Side-chain replacements in a minibinder for Colwellia succinylglutamate desuccinylase

Our target is succinylglutamate desuccinylase from Colwellia: MNQSTSSALATTTDKCRITSQSPLPSTLTDIYRDDVNLAVWQHSLTDNINRCIEKIIIQKPKFRTVMVLTPSNAYEHIANCLDDIEEIHDFCQHITLLVDMFCTLFELECAGLRLKLLDSPMCPRFHVDKVPCRLVTTLHGPATQWLPQEAVNRNKLGSGSNGLSDDCSGLINPTASIEQISCGDIALLKGENWHNNEQAGLVHRSPICAQSEQRLILTLDFMS

Our starting design is a minibinder of 90 residues: SPELRALQELAEEMRRIARRRFAAVGGEEQFRRFQNQLNAIVDLFGRLATGDDAEEMVRETVGALEKAFREAQRVVEELRRRLERADDDS

Structure prediction before any mutation:
């Protein structure tokens, strides 16, 4: 009968997804490939940035901020959040670079920034984002865990788990390993709202943290 | 910057070739995504290159443009094969 090729073939059955990772920043542009749902610029934070982060952890243990930033205003707005911390230039410059790159990559005037220091243990669940794409970087502590396309049974996500944990629901192929991004890496995670990416968004979660372990995580989102 | 202009010219030539190739297979959306990728590669060079690193950054940027162009050719070939299957099935 009329099985429209656009509905049956384009969205659900023939889409391989791969990951692009390298130490080159141009790797992030691979997010525009239809077959890429994770692009990682492998990056190490400098000693100056790490020292600033340690001051944030000590002096602002409940730090979190949410703001809308442009490339031109990001430095001053981040600096204002950290006005009682010394030697913040390299940290503010790093965040400004991330905002500038995200806005440049996607031709945006601004981006929504979230920067949070988290210290509570959680029982995170694998999920997909419902946005087009999100930049994620972990500036301190363990970074994002993720599953390659072949490792996941997407029917078990969310309510499809029938209340079972990720380890018990059949979500994860028993022969697969859970993958993990490194601290300092700059990642673009494609969500299901990206064009033609239903059932193909990157499956990921926050890592399980030891008690008292802290994470400083930064995300950038599109603003509507 | 003469390096940025040269990269823009290379990307523009790649765009012209790709526009024709994607048009032949009905790949207007795929061409748009390829065009966005090329723009991002060149624009990131303009934002990230310093005078000290310019020559190395040019080499890396050319490599990224060439990689993107090869991947676009693979997409064109896949779309062509899909059109040939549809013609055979009709």
């Amino acid at each position: 009968m009329n099985q429209s090729t656009s509905s049956a073939l384009a969205t659900t059955t023939d889409k391989c997804r791969i990951t692009s990772q390298s130490p080159l920043p141009s790797t992030l542009t691979d997010i525009y490939r239809d077959d890429v749902n994770l692009a990682v610029w492998q990056h190490s934070l400098t000693d100056n940035i790490n020292r600033c982060i340690e001051k944030i952890i000590i002096q602002k243990p409940k730090f979190r901020t949410v703001m809308v930033l442009t490339p031109s205003n990001a430095y001053e707005h981040i600096a204002n959040c950290l006005d009682d911390i010394e030697e913040i230039h390299d940290f503010c410059q790093h965040i400004t670079l991330l905002v500038d790159m995200f806005c440049t990559l996607f031709e945006l005037e601004c981006a929504g920034l979230r920067l949070k220091l988290l210290d509570s243990p959680m029982c995170p669940r694998f999920h997909v984002d419902k946005v087009p794409c999100r930049l994620v970087t972990t500036l301190h502590g363990p970074a994002t865990q993720w599953l390659p396309q072949e490792a996941v049974n997407r029917n078990k996500l969310g309510s499809g788990s029938n209340g079972l944990s990720d380890d018990c629901s059949g979500l994860i192929n028993p022969t697969a390993s859970i993958e993990q991004i490194s601290c300092g890496d700059i990642a673009l995670l494609k969500g299901e709202n990206w064009h033609n990416n239903e059932q193909a968004g990157l499956v990921h979660r926050s890592p399980i943290c030891a008690q008292s372990e802290q994470r400083l995580i930064l995300t950038l989102d599109f603003m509507s | 910057s003469p390096e940025l202009r040269a990269l823009q010219e290379l990307a523009e030539e790649m765009r012209r070739i790709a526009r024709r190739r994607f048009a032949a297979v009905g790949g207007e959306e795929q061409f748009r995504r390829f065009q966005n990728q090329l723009n991002a590669i060149v624009d990131l060079f303009g934002r990230l290159a310093t005078g000290d690193d310019a020559e190395e950054m040019v080499r890396e940027t050319v490599g990224a443009l060439e990689k993107a162009f090869r991947e676009a050719q693979r997409v064109v070939e896949e779309l062509r094969r899909r059109l040939e299957r549809a013609d055979d099935d009709s």

However plausible they look, the structures and binding effects that follow are all computed, and none has been measured.

Candidate 1. We begin with A64I+E71N, and predicted affinity for the target falls sharply. In the starting design, our first parent, both positions lie on helix 3. The binder's Ala64 just grazes target Ser26, while its Glu71 rests against target Arg33 and forms a salt bridge with it. The candidate cannot be placed reliably on the target, so we have no new contacts to inspect. Isoleucine may crowd a tight spot, and asparagine may be too short to reach the arginine, but we cannot separate the two effects. We keep the parent.

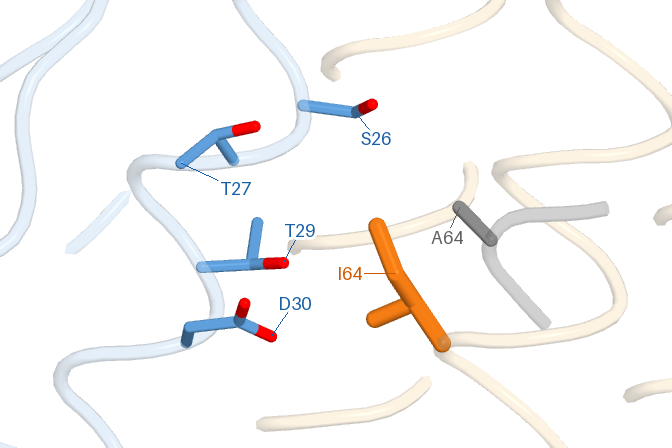
A64I is shown with the old side chain in gray, the new one in orange, and target Ser26, Thr27, Thr29 and Asp30 in blue. In every panel, a dashed line is a polar contact in that particular model; some don't hold up in repeat predictions, and the text doesn't count them.

Candidate 2. With the parent as the baseline, E60M+K67G greatly lowers predicted affinity. On the parent's helix 3, Glu60 lies against target Leu24, and Lys67 pairs with target Asp30. The candidate has no trustworthy bound structure. Glycine gives up the charge pair and tends to loosen a helix, which is a plausible cause, although methionine may share the blame. Neither replacement is kept.

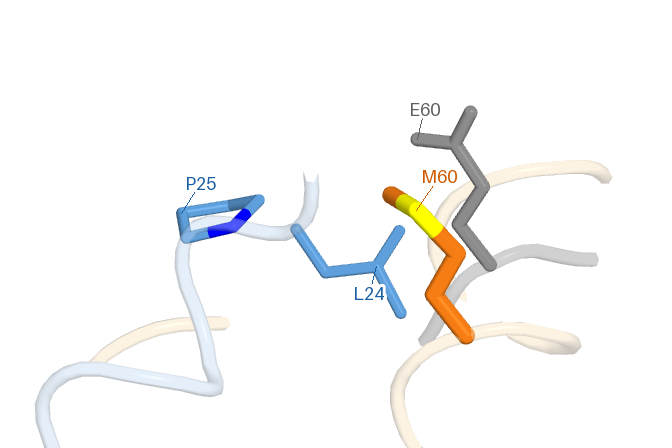
E60M is shown beside target Leu24 and Pro25.

Candidate 3. Relative to the parent, E84R is predicted to disfavor complex formation. The binder's Glu84, far along helix 3, has no lasting contact with the target, and with arginine there the binder's placement becomes uncertain. The contacts do not explain this loss, and we leave the replacement behind.

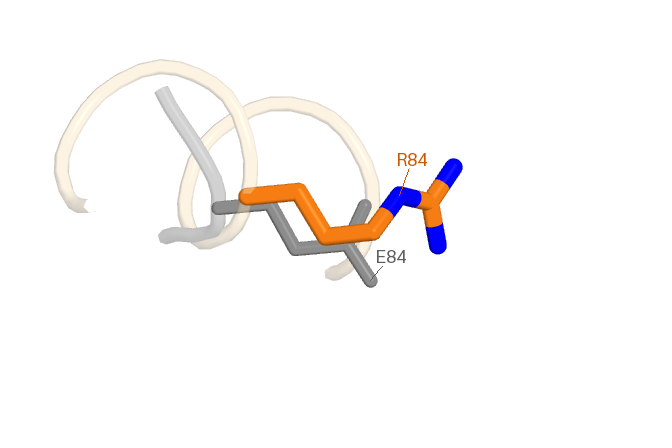
E84R is shown, with no target residue near enough to draw.

Candidate 4. Next comes A40P+R82K, and computed affinity is much worse. The parent's Ala40, on helix 2, sits against target Thr29, whereas its Arg82, on helix 3, has no steady partner. No dependable complex emerges for the candidate. Proline lacks the backbone hydrogen that a helix needs for its hydrogen bonds, so distortion of helix 2 is the natural suspect, though this replacement is never tested alone. The parent stands.

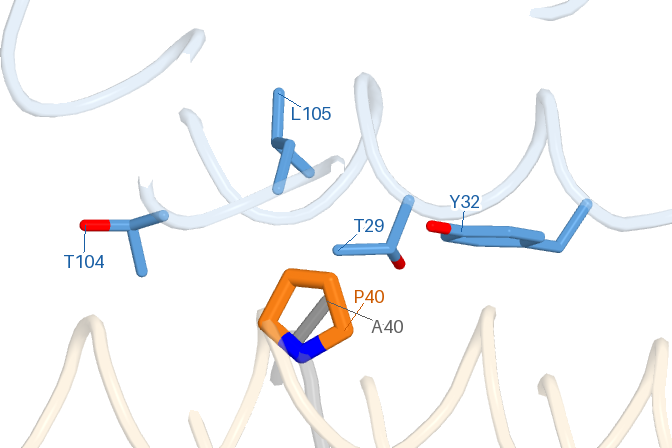
A40P is shown among target Thr29, Tyr32, Thr104 and Leu105.

Candidate 5. Against the same baseline, R33S+I41L lowers expected affinity by a wide margin. Both positions are on helix 2, where the binder's Arg33 touches target Asp34 and forms a salt bridge with it, and its Ile41 leans on target Thr29. Serine removes a charge, while leucine keeps the hydrophobic bulk but changes its shape. With no reliable model of this complex, either could be responsible, and we discard the pair.

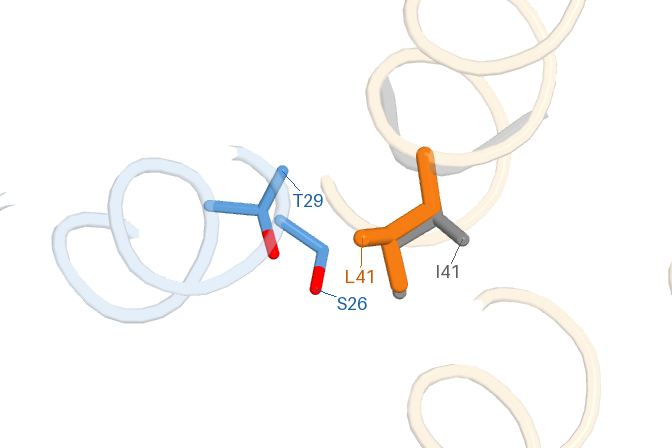
I41L is shown near target Ser26 and Thr29.

Candidate 6. In the prediction, Q37L seems to strongly disfavor complex formation relative to the parent. The binder's Gln37, on helix 2, nestles against target Thr29 and Tyr32 and hydrogen-bonds to Asp30 and the backbone of Thr29. Leucine is similar in size, but its side chain can make no hydrogen bonds, and the candidate finds no convincing position on the target. We can infer that this spot needs polar bonding as well as shape. Glutamine stays.

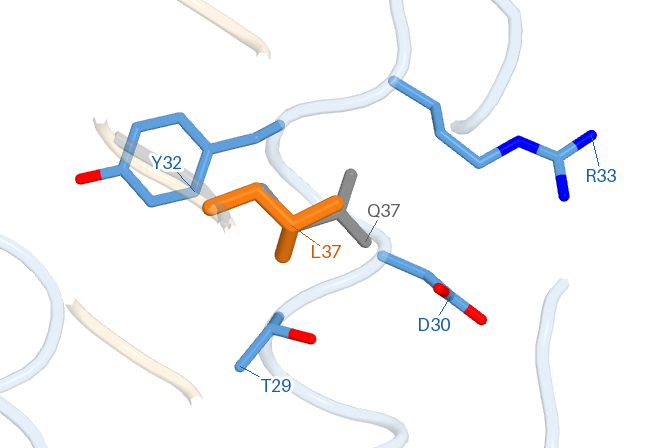
Q37L is shown with target Thr29, Asp30, Tyr32 and Arg33.

Candidate 7. Now we have D43R, and predicted affinity improves greatly. The parent's Asp43, on helix 2, only brushes target Thr104. Arginine lies along target Thr104 and Glu107, forms a salt bridge with Glu107, and hydrogen-bonds to the backbone of Thr104 and Leu105. Those residues end a target helix, where exposed carbonyl oxygens and a neighboring acid probably suit a long, positive side chain far better than a short, negative one. The gain comes even though binder Leu44 loses touch with target Met101 and binder Glu71 now sits near the like-charged target Asp35. This candidate becomes the parent.

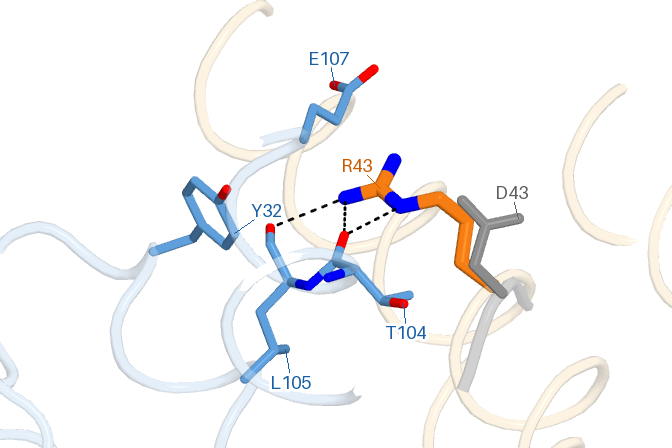
D43R is shown with target Tyr32, Thr104, Leu105 and Glu107.

Candidate 8. With the new parent as the baseline, A64S lowers modelled affinity. Where the alanine on helix 3 skims target Ser26, serine makes a hydrogen bond to it. So an added bond need not be a gain. Perhaps it fails to repay the cost of stripping water from the hydroxyl, or serine supports the helix less well. We keep alanine, a preference that also fits candidate 1.

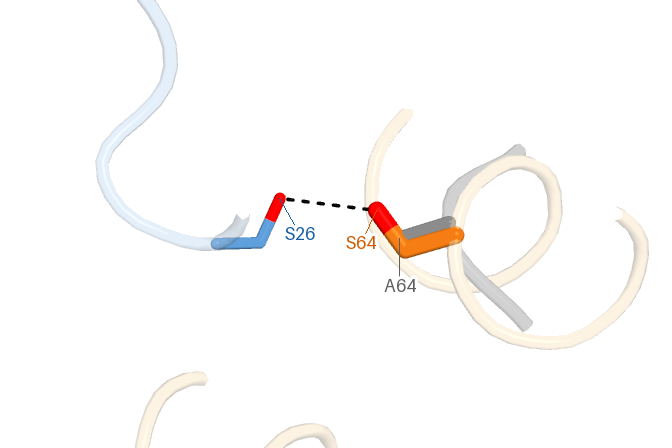
A64S is shown next to target Ser26.

Candidate 9. Relative to the parent, E71H is predicted to strongly favor complex formation. The binder's Glu71 has a salt bridge with target Arg33, but it also lies near the negative target Asp35. Histidine stays against that arginine and hydrogen-bonds to it without bringing a negative charge. Relief of repulsion may therefore outweigh the lost salt bridge. Elsewhere, the binder's own Arg33 settles against target His195. We carry E71H forward along with D43R.

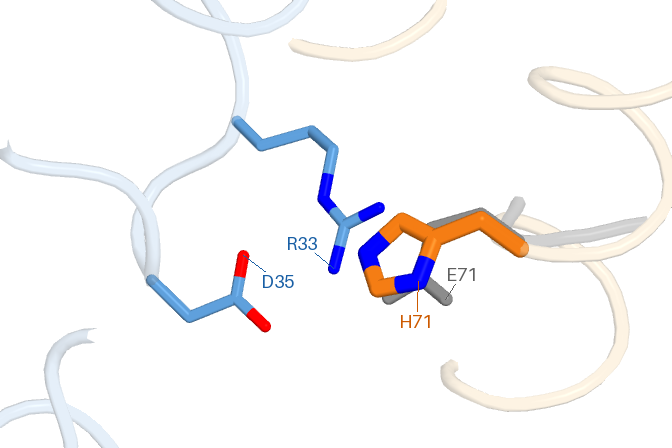
E71H is shown with target Arg33 and Asp35.

Candidate 10. We turn to R33L, and expected affinity is roughly maintained. The binder's Arg33 touches target Asp34 and His195, with a salt bridge to the first and a hydrogen bond to the second. Leucine retains only the packing against Asp34. Meanwhile, binder Glu29 picks up contact and a hydrogen bond with target His195, and binder Gln37 regains contact with target Tyr32. These gains may offset the losses, and the arginine's charge appears dispensable. The parent is unchanged.

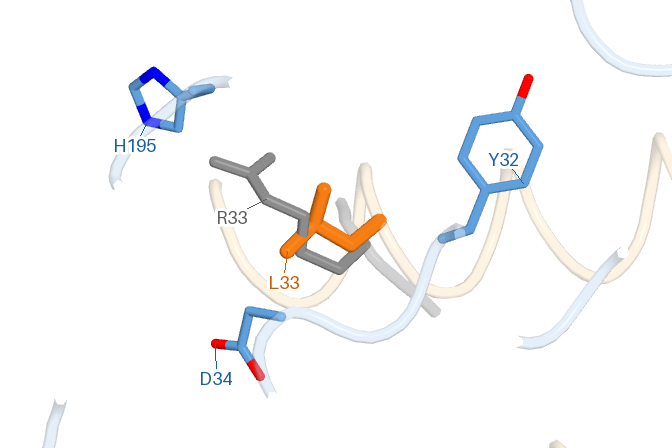
R33L is shown with target Tyr32, Asp34 and His195.

Candidate 11. Taking the parent as the baseline, L44V sharply lowers computed affinity. Leu44, on the binder's helix 2, rests on target Leu105. Valine meets target Met101 instead, as does binder Leu48. Further away, binder Arg33 loses its packing against target His195, and binder Gln37 loses its hydrogen bond to target Thr29. The shorter, beta-branched side chain may fill this hydrophobic patch less well and shift how the helix sits. We retain leucine.

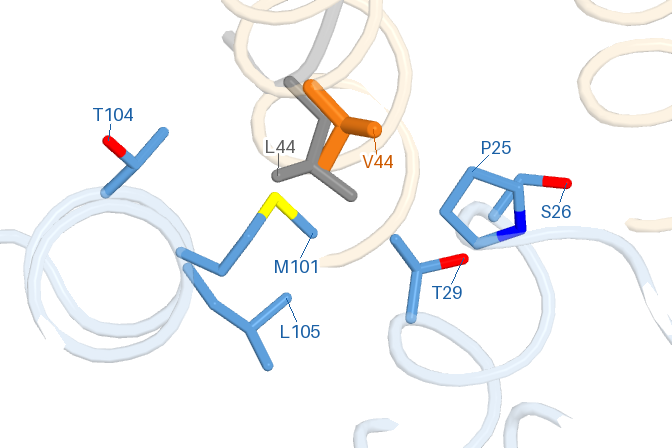
L44V is shown among target Pro25, Ser26, Thr29, Met101, Thr104 and Leu105.

Candidate 12. Relative to the parent, N36H seems to leave predicted complex formation about the same. At this helix 2 position, asparagine and histidine both lie against target Tyr32, so the ring apparently adds little. Binder Arg33 loses its hold on target His195 with no clear net cost. The replacement is not carried forward.

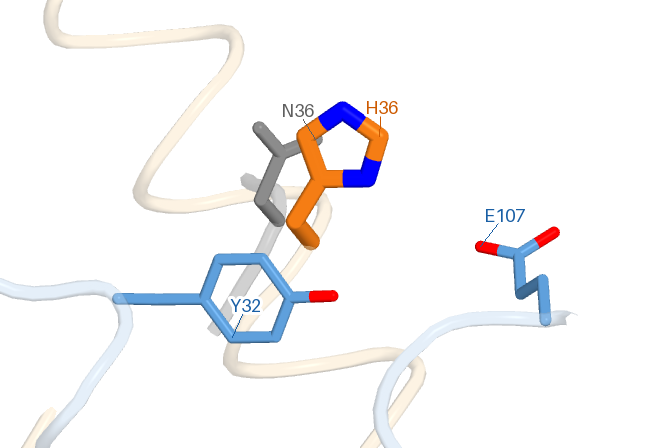
N36H is shown beside target Tyr32 and Glu107.

Candidate 13. Here the replacement is H71Q, and predicted affinity worsens. Glutamine still touches target Arg33, but it lacks the hydrogen bond that the binder's His71 makes. This suggests that avoiding a negative charge is only part of the story, and that histidine's ring also holds an acceptor in a useful place. The asparagine in candidate 1 fits that reading without proving it. Histidine remains.

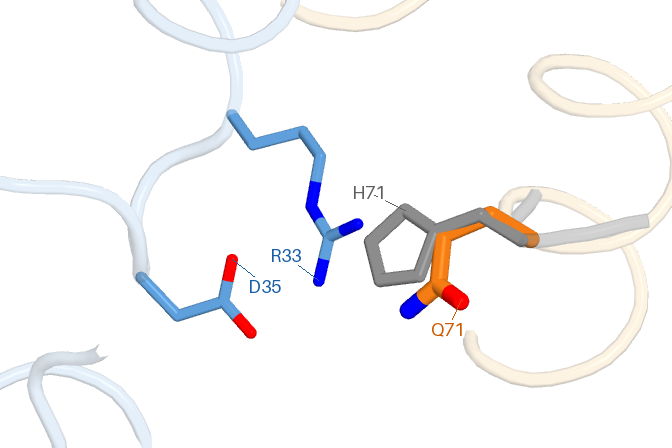
H71Q is shown near target Arg33 and Asp35.

Candidate 14. With the parent as the baseline, R33S raises predicted affinity. The binder gives up arginine's salt bridge to target Asp34 and its contacts with target His195, and serine hydrogen-bonds to Asp34 instead. Binder Gln37 gains packing against target Tyr32 while losing its hydrogen bond to Thr29, and binder Leu48 reaches target Met101. Since leucine here makes little difference, a side chain that is both small and polar may let the helix settle more comfortably. This also casts suspicion on I41L in candidate 5, although the parent there is different. We adopt R33S.

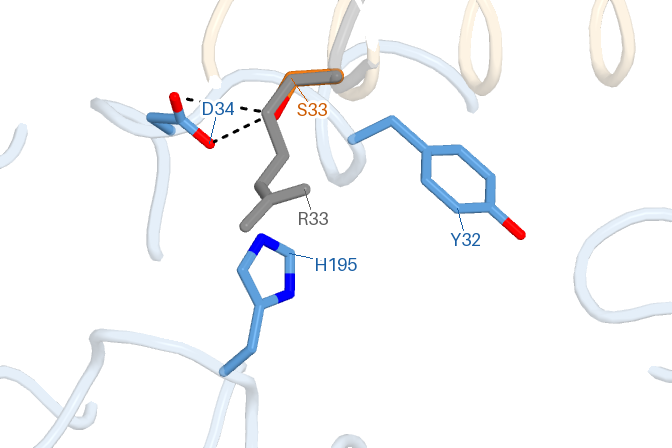
R33S is shown with target Tyr32, Asp34 and His195.

Candidate 15. Relative to that parent, E56R+D87R is predicted to favor complex formation. Both positions are on the binder's helix 3, and neither has a persistent target contact before or after, so the contacts offer no explanation. Long-range attraction to the target's acidic residues is conceivable, but E84R makes a similar charge reversal and fares worse. We keep both replacements without crediting either alone.

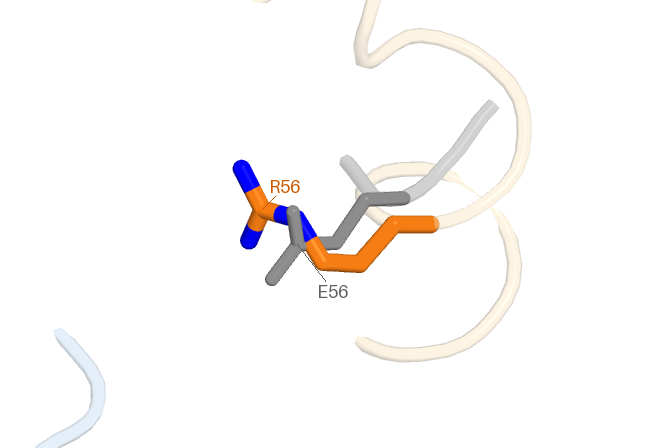
E56R is shown, with no target residue close enough to include.

The best design overall carries R33S+D43R+E56R+E71H+D87R. Its interface is modelled with confidence, and it is predicted to bind far better than the starting design.

Here is its sequence: SPELRALQELAEEMRRIARRRFAAVGGEEQFRSFQNQLNAIVRLFGRLATGDDAERMVRETVGALEKAFRHAQRVVEELRRRLERARDDS

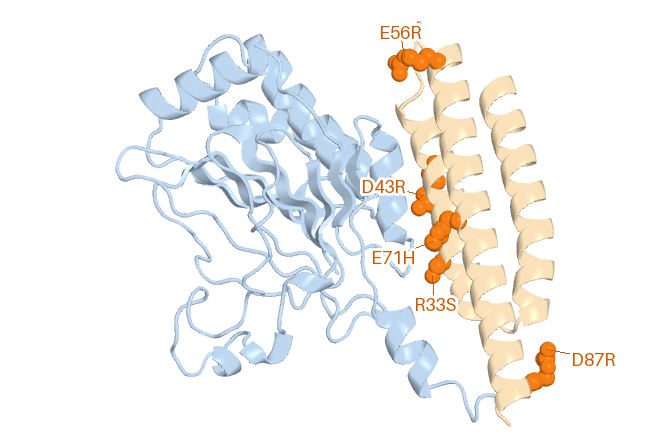
The whole final complex is shown with the target in pale blue, the binder in pale orange, and the side chains that differ from the start as orange spheres.

So what does this target want from a binder? The predictions favor an interface carried mainly by helix 2. They favor glutamine at 37, bonding to target Asp30 and, in the final model, to the backbone of Thr29, and arginine at 43, reaching target Glu107 and the backbone of Thr104 and Leu105. Position 44 does better with leucine than valine against the target's Met101 and Leu105 patch. Position 33 prefers a small hydrogen-bonding side chain beside target Asp34, while 36 accepts asparagine or histidine. Binder Ala40 and Ile41 cover target Thr29, and binder Arg47 and Leu48, never varied here, meet target Asp100 and Met101 respectively.

On helix 3, the predictions favor alanine at 64 and histidine at 71, facing target Arg33. Binder Lys67 and Arg82 form salt bridges with target Asp30 and Asp14 in the final model, though neither is tested alone. The predictions argue against an acid at 43 or 71, leucine in place of the polar residue at 37, and arginine at 84. Less directly, they warn against proline or glycine within the contacting helices.